Side-chain replacements in a minibinder against a bacterial SnoaL-like domain-containing protein

The starting design is a 76-residue minibinder that lays its third helix and the preceding loop against a largely helical, lysine-rich surface of a bacterial SnoaL-like domain-containing protein. All structures and effects on binding are computed predictions, not measurements.

Target sequence: MKYDLKTNKKNAKEFYEMAYMGKPAEAVQRYVGKEYIQHNPDVENGKKGFIKYFEKMHKEFPDKSIDFVRAIAENDLVSLHTHQVWPDEEEYVTMDFFRFDEQGKIVEHWDAIQKIPQTSKSGNPMY

Starting design: GNVPNVKGYTVDEVLDVIKSLSDEELDQLIEENKDFLMELMKKEGIDISEEYAHLALKIILQEMLDEKLAREAAAQ

Predicted starting complex, target first:
Amino acid sequence: MKYDLKTNKKNAKEFYEMAYMGKPAEAVQRYVGKEYIQHNPDVENGKKGFIKYFEKMHKEFPDKSIDFVRAIAENDLVSLHTHQVWPDEEEYVTMDFFRFDEQGKIVEHWDAIQKIPQTSKSGNPMY
Amino acid sequence: GNVPNVKGYTVDEVLDVIKSLSDEELDQLIEENKDFLMELMKKEGIDISEEYAHLALKIILQEMLDEKLAREAAAQ
Repeated sequence: MKYDLKTNKKNAKEFYEMAYMGKPAEAVQRYVGKEYIQHNPDVENGKKGFIKYFEKMHKEFPDKSIDFVRAIAENDLVSLHTHQVWPDEEEYVTMDFFRFDEQGKIVEHWDAIQKIPQTSKSGNPMY
Repeated sequence: GNVPNVKGYTVDEVLDVIKSLSDEELDQLIEENKDFLMELMKKEGIDISEEYAHLALKIILQEMLDEKLAREAAAQ
């Protein structure tokens, strides 16, 4: 079996949550493979860019929460739909992709991030 | 043996030292030079929390070394 989709989804969620809760180096050690290729334009490439970004984030914003609304997986990719609450009740949705190697380790990441607006024409939440 | 004292070294000089170290020697170097290495990373823009400093330093330094070695190999 080339990719264990259930395990890859679980690991993507745990990786993301561990980094968000201020343990990015532990997250890298546990879940990342040979490399970490980053496509978010606000984050420097590599493991060091990831650690730098999430260390700074947790120092500036220790009080935040993340909920994994939906997860899907196919082949070597996992997509996560997250709902996040930040200080002053600012809320965000993210759409992320993680690529896994054949050893079940994360090696690449993309995302899009949107602040949840005050109003919705559809009347439905973004989550 | 004993690992070098790297206080005052540049990043590049530290990477040259760790190039020849075993995993255990790297751990010892980090423990003996932790405050300096944290300051060195801070000058590189990487502000590492004290609580997880050893692990973060190890990951970052190993990645920097790998990148340096890759650049050197590509230049040949």

On binder helix 3, L55, I59 and I60 cover a patch around target A25, V28 and I51, with Y52 at its edge. Binder E63, M64 and E67 gather around target K48, while I46, D47 and S49 in the loop meet target K52, K59 and E55, respectively. Each candidate is made from, and compared with, the best design so far, called the working design. Replacements always refer to the binder.

(1) K7E reverses a charge in a loop and V17A shortens a side chain in helix 1. Neither original residue holds a contact with the target. Predicted affinity is essentially unchanged, and the starting design stays in place. The new residues do not engage the target either, which probably explains the tolerance.

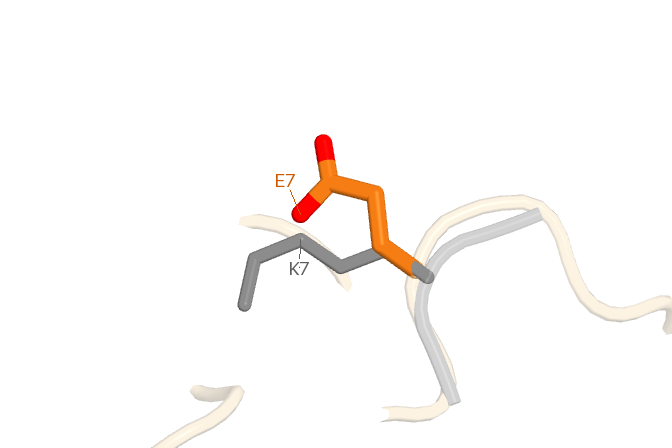
K7E, with no target residue near enough to draw; close-ups show the old side chain in gray, the new one in orange and any target residues in blue. Here and below, any dashes link polar atoms that lie close in one sampled model; the discussion ignores those that don't recur across predictions.

(2) L55R and I59M alter helix 3, where L55 rests on target A25, E26 and Q29, and I59 on target A25, V28, K47 and I51. The candidate is expected to be a much weaker binder. It cannot be placed reliably, so its contacts are unknown. A charged arginine and a flexible methionine may fit this partly nonpolar patch poorly.

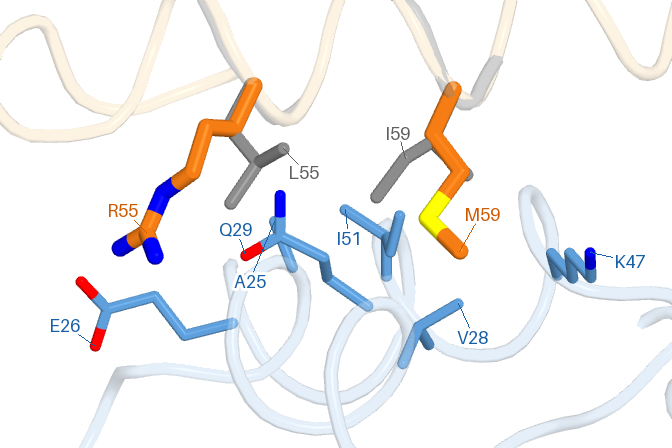
L55R and I59M, superimposed on the earlier design's pose, with target A25, E26, V28, Q29, K47 and I51.

(3) N5S, in a loop, and A73E, in helix 3, replace residues with no lasting hold on the target. The pair is predicted to leave the complex about as stable as before and is not retained. S5 and E73 likewise stay out of the interface.

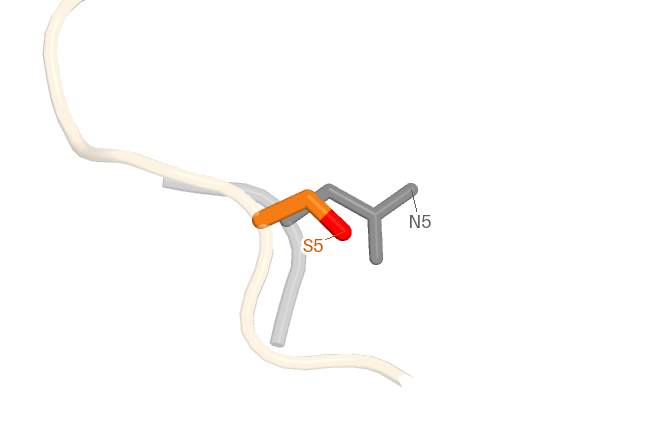
N5S, with no target residue within drawing range.

(4) D27N changes a helix 2 residue outside the interface, and Y52Q removes a ring that lies against target K23 and E26. Predicted affinity falls sharply. The binder shifts its pose, and neither new residue makes a persistent target contact. Losing the anchor at position 52 is the likelier cause, although the replacements are not tested separately.

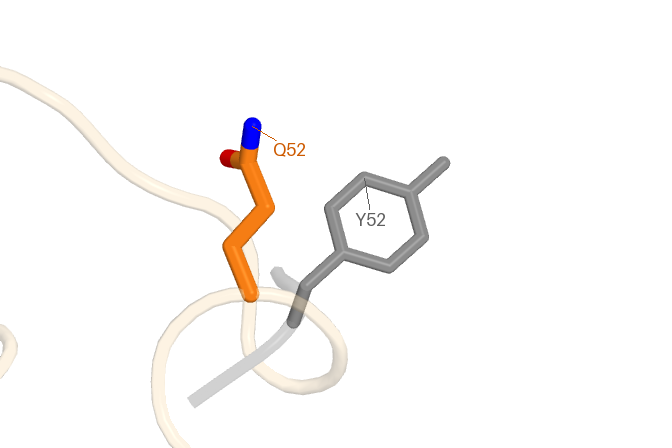
Y52Q, with the old binder superimposed on the new pose and no target residue near enough to draw.

(5) S49E replaces a serine that hydrogen-bonds to target E55. E63L replaces a glutamate that lies against target G46 and K47, hydrogen-bonds to the backbone of K47 and K48, and forms a salt bridge with K48. Together they are predicted to destabilize the complex severely, and no dependable pose emerges. Leucine cannot make the polar bonds of glutamate, and E49 may repel target E55, so either could contribute.

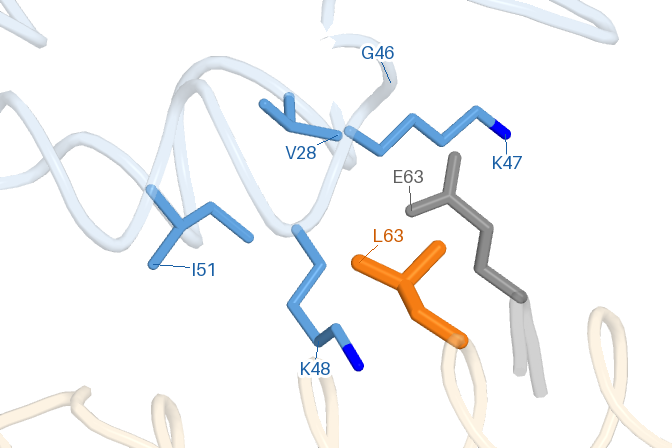
E63L beside target V28, G46, K47, K48 and I51.

(6) D47V replaces an aspartate joined to target K59 by a salt bridge and a backbone hydrogen bond, while E63M removes the carboxylate bound to target K47 and K48. A far weaker binder is expected. Its placement is uncertain, but trading acids for nonpolar groups plausibly costs attraction to these lysines as well as hydrogen bonds to the target backbone.

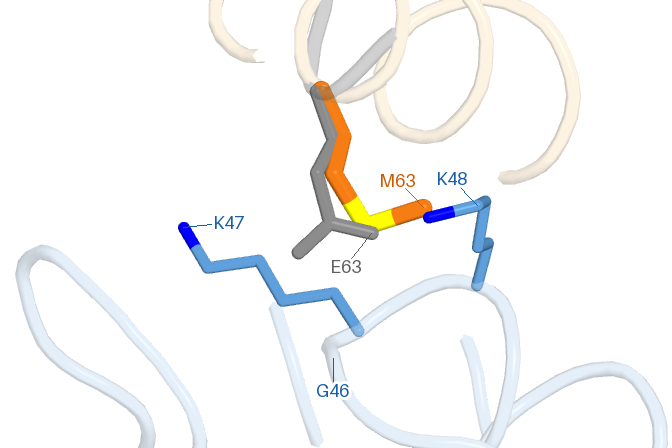
E63M, overlaid on the earlier design's pose, with target G46, K47 and K48.

(7) E44K reverses a helix 2 charge that only grazes target K52, and I59V trims the side chain seated on target A25, V28, K47 and I51. Predicted affinity falls steeply. K44 still just brushes target K52, while V59 keeps target K47 and I51 but loses A25 and V28. Looser packing and added positive charge near the target lysines may both matter.

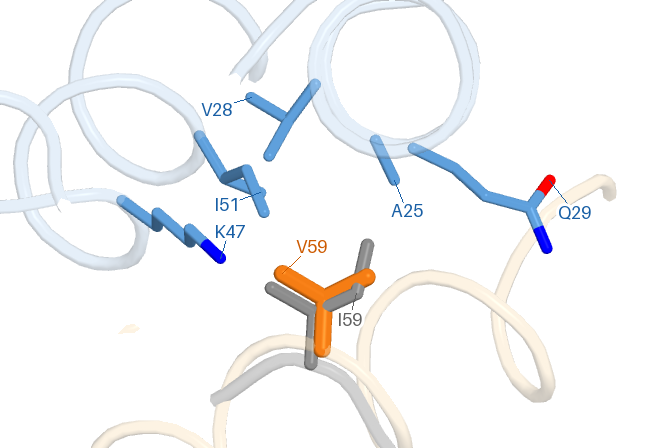
I59V among target A25, V28, Q29, K47 and I51.

(8) I59Y puts an aromatic ring where isoleucine fits between target A25, V28, K47 and I51. E63N shortens and neutralizes the residue bonded to target K47 and K48. The complex is predicted to be greatly destabilized, and the binder finds no well-defined position. Tyrosine may be too bulky for the site, and asparagine too short to reach the target backbone.

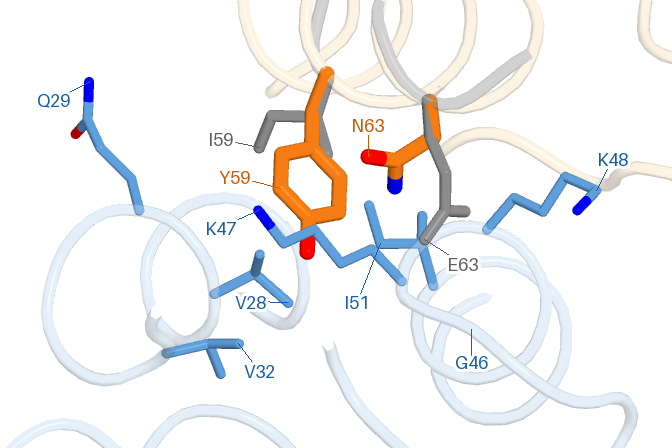
I59Y and E63N, overlaid on the earlier design's pose, with target V28, Q29, V32, G46, K47, K48 and I51.

(9) E44R and I48P change residues in marginal contact, E44 with target K52 and loop residue I48 with target E55 and K59. Predicted affinity falls by a wide margin, and no reliable pose is obtained. The faint original contacts do not explain this. Proline may distort the loop, or arginine may be repelled by nearby target lysines.

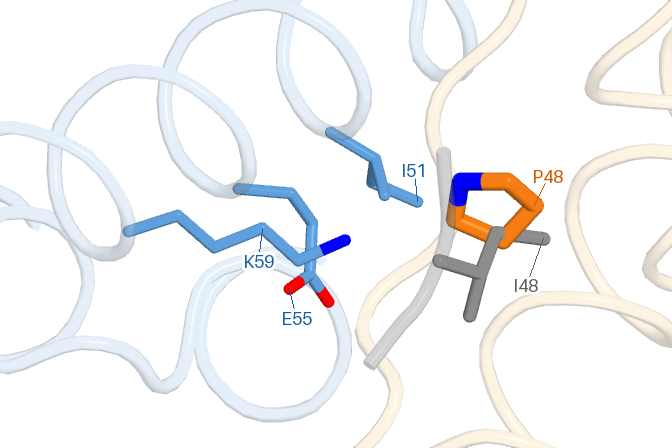
I48P, superimposed on the earlier design's pose, with target I51, E55 and K59.

(10) I48L reshapes the loop residue that skims target E55 and K59, and M64E puts an acid where methionine leans on target K48. Predicted affinity rises, and this candidate becomes the working design. L48 lightly touches target I51, E55 and K59, while E64 stays against target K48 and adds a salt bridge to it. That lysine also gains a salt bridge with binder E44 and packing from I46, but loses its bridge with E67. Better charge pairing around target K48 is the likely reason, though L48 may contribute.

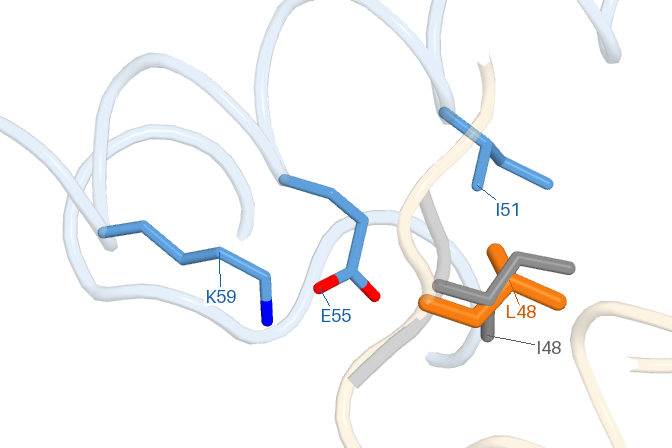
I48L beside target I51, E55 and K59.

(11) L55Y enlarges the residue covering target A25, E26 and Q29, and E64T removes the acid now paired with target K48. This candidate is expected to be a weaker binder. Y55 retains only target Q29, and T64 scarcely reaches target K48, which regains its salt bridge with binder E67 but loses that with E44. Reduced packing and poorer charge pairing probably share responsibility.

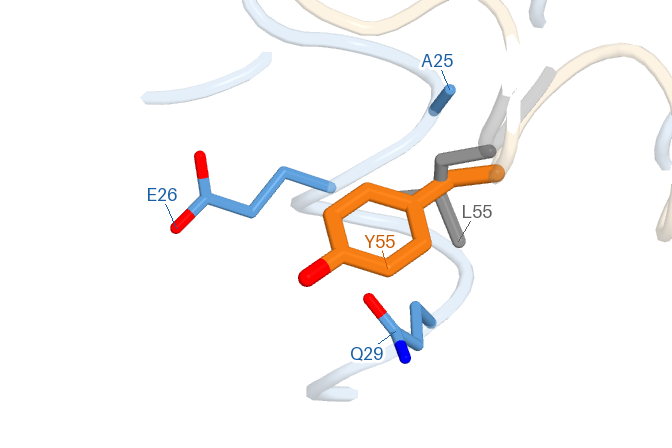
L55Y with target A25, E26 and Q29.

(12) I59V shortens the residue contacting target A25, V28, K47 and I51, and E64N neutralizes a salt-bridge partner of target K48. The replacements are predicted to destabilize the complex. V59 again loses target A25 and V28, and N64 offers K48 only a hydrogen bond. Binder E67 resumes its bridge to that lysine as E44 and I46 let go of it. Both candidates carrying V59 fare poorly, suggesting that valine underfills the site, although neither isolates it.

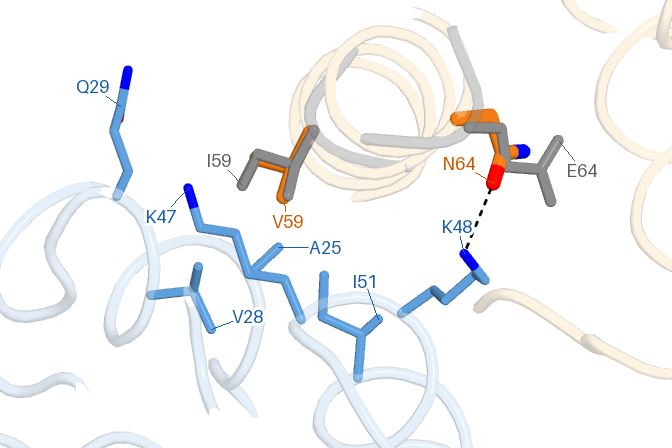
I59V and E64N with target A25, V28, Q29, K47, K48 and I51.

(13) D47E lengthens a loop acid that, in the working design, simply rests against target K59. I60Y replaces an isoleucine lying on target K48 and I51. A large fall in predicted affinity follows. E47 gains a salt bridge with target K59 and L48 settles against target E55, but Y60 loses target I51. Target K48 also exchanges its contacts with binder E44 and I46 for a bridge with E67. The bulky ring may disrupt more than the loop contacts can repay.

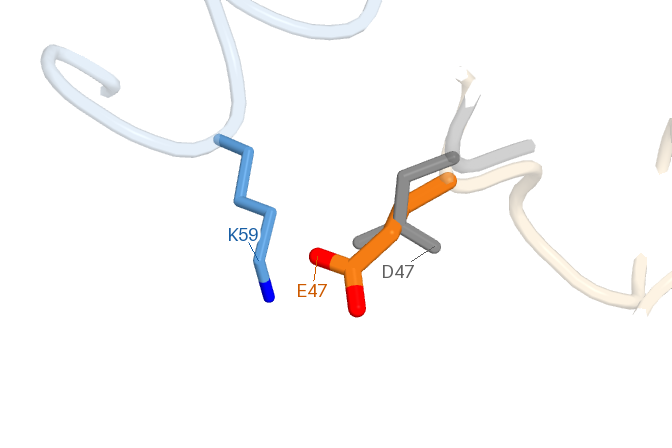
D47E next to target K59.

(14) F36Y adds a hydroxyl to a helix 2 residue outside the interface, and Y52E replaces a ring that now contacts only target K23. The candidate is expected to be a stronger binder, and both replacements join the working design. Y36 does not engage the target. E52 nestles against target K23, P24 and A25 and hydrogen-bonds to the backbone of A25 and E26. Binder E51 gains a salt bridge with target K23, and L48 closes onto target E55. E52 probably caps the start of the target helix, where free backbone NH groups suit a carboxylate, and this appears to outweigh the like charge of nearby target E55.

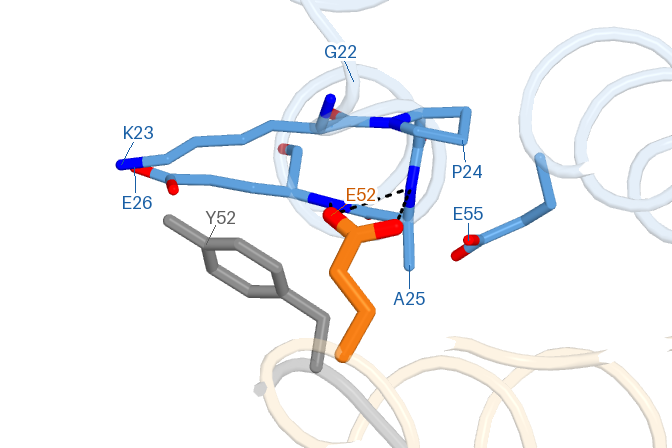
Y52E with target G22, K23, P24, A25, E26 and E55.

(15) E52L removes the carboxylate bonded to the backbone of target A25 and E26, and L55F enlarges the leucine on target A25, E26 and Q29. Strong destabilization of the complex is predicted. F55 keeps the same partners, but L52 touches only target K23. Binder E51 loses its bridge to that lysine, and target E55 loses packing from L48 and a hydrogen bond from S49. The missing helix cap seems the likelier cause, though a cost from phenylalanine cannot be excluded.

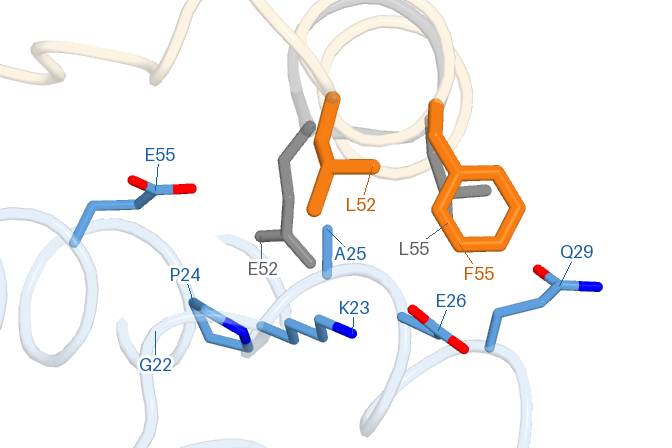
E52L and L55F with target G22, K23, P24, A25, E26, Q29 and E55.

(16) D47R reverses the charge lying against target K59, and S49P replaces the serine whose backbone and side chain hydrogen-bond to target E55. Predicted affinity falls greatly, so the working design stands. R47 only skims target K52 and E55, while P49 sits against target I51 and E55 without hydrogen bonds. Binder G45 gains a backbone hydrogen bond to target K52, but I46, L48 and E51 lose their hold on target K52, E55 and K23, respectively. Proline lacks both of serine's hydrogen-bond donors and arginine may be repelled by target K59, which together could unseat the loop.

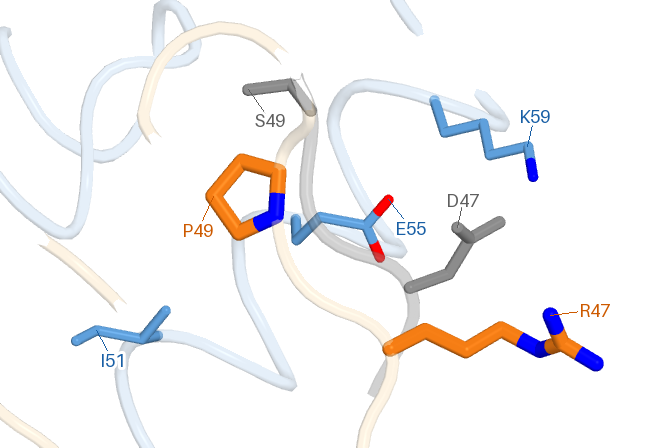
D47R and S49P with target I51, E55 and K59.

The best design overall is candidate 14, which carries F36Y, I48L, Y52E and M64E. It is expected to be a much stronger binder than the starting design, and its interface is modelled with confidence.

Final design: GNVPNVKGYTVDEVLDVIKSLSDEELDQLIEENKDYLMELMKKEGIDLSEEEAHLALKIILQEELDEKLAREAAAQ

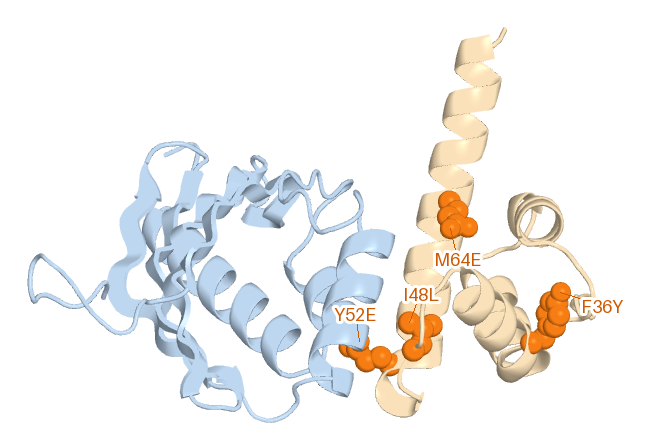
The whole final complex, with the target in pale blue, the binder in pale orange and the side chains that differ from the start as orange spheres.

Against this target, the predictions favor a compact aliphatic center flanked by acids, with the caution that every replacement comes in a pair and individual roles are inferred. Binder L55, I59 and I60 form the center over target A25, V28 and I51. On either side, glutamates at binder positions 52 and 63 bond to the backbone where target helices begin, at A25 and E26 and at K47 and K48. Binder E51 and E64 add salt bridges to target K23 and K48. In the loop, the favored arrangement keeps I46 against target K48 and K52, D47 beside target K59, and L48 and a hydrogen-bonding S49 at target E55.

The predictions disfavor candidates with aromatic rings in the center, arginine at binder position 55, or valine or methionine at 59. They also weigh against giving up the acids at 52, 63 or 64, adding positive charge at 44 or 47, and placing proline at 48 or 49.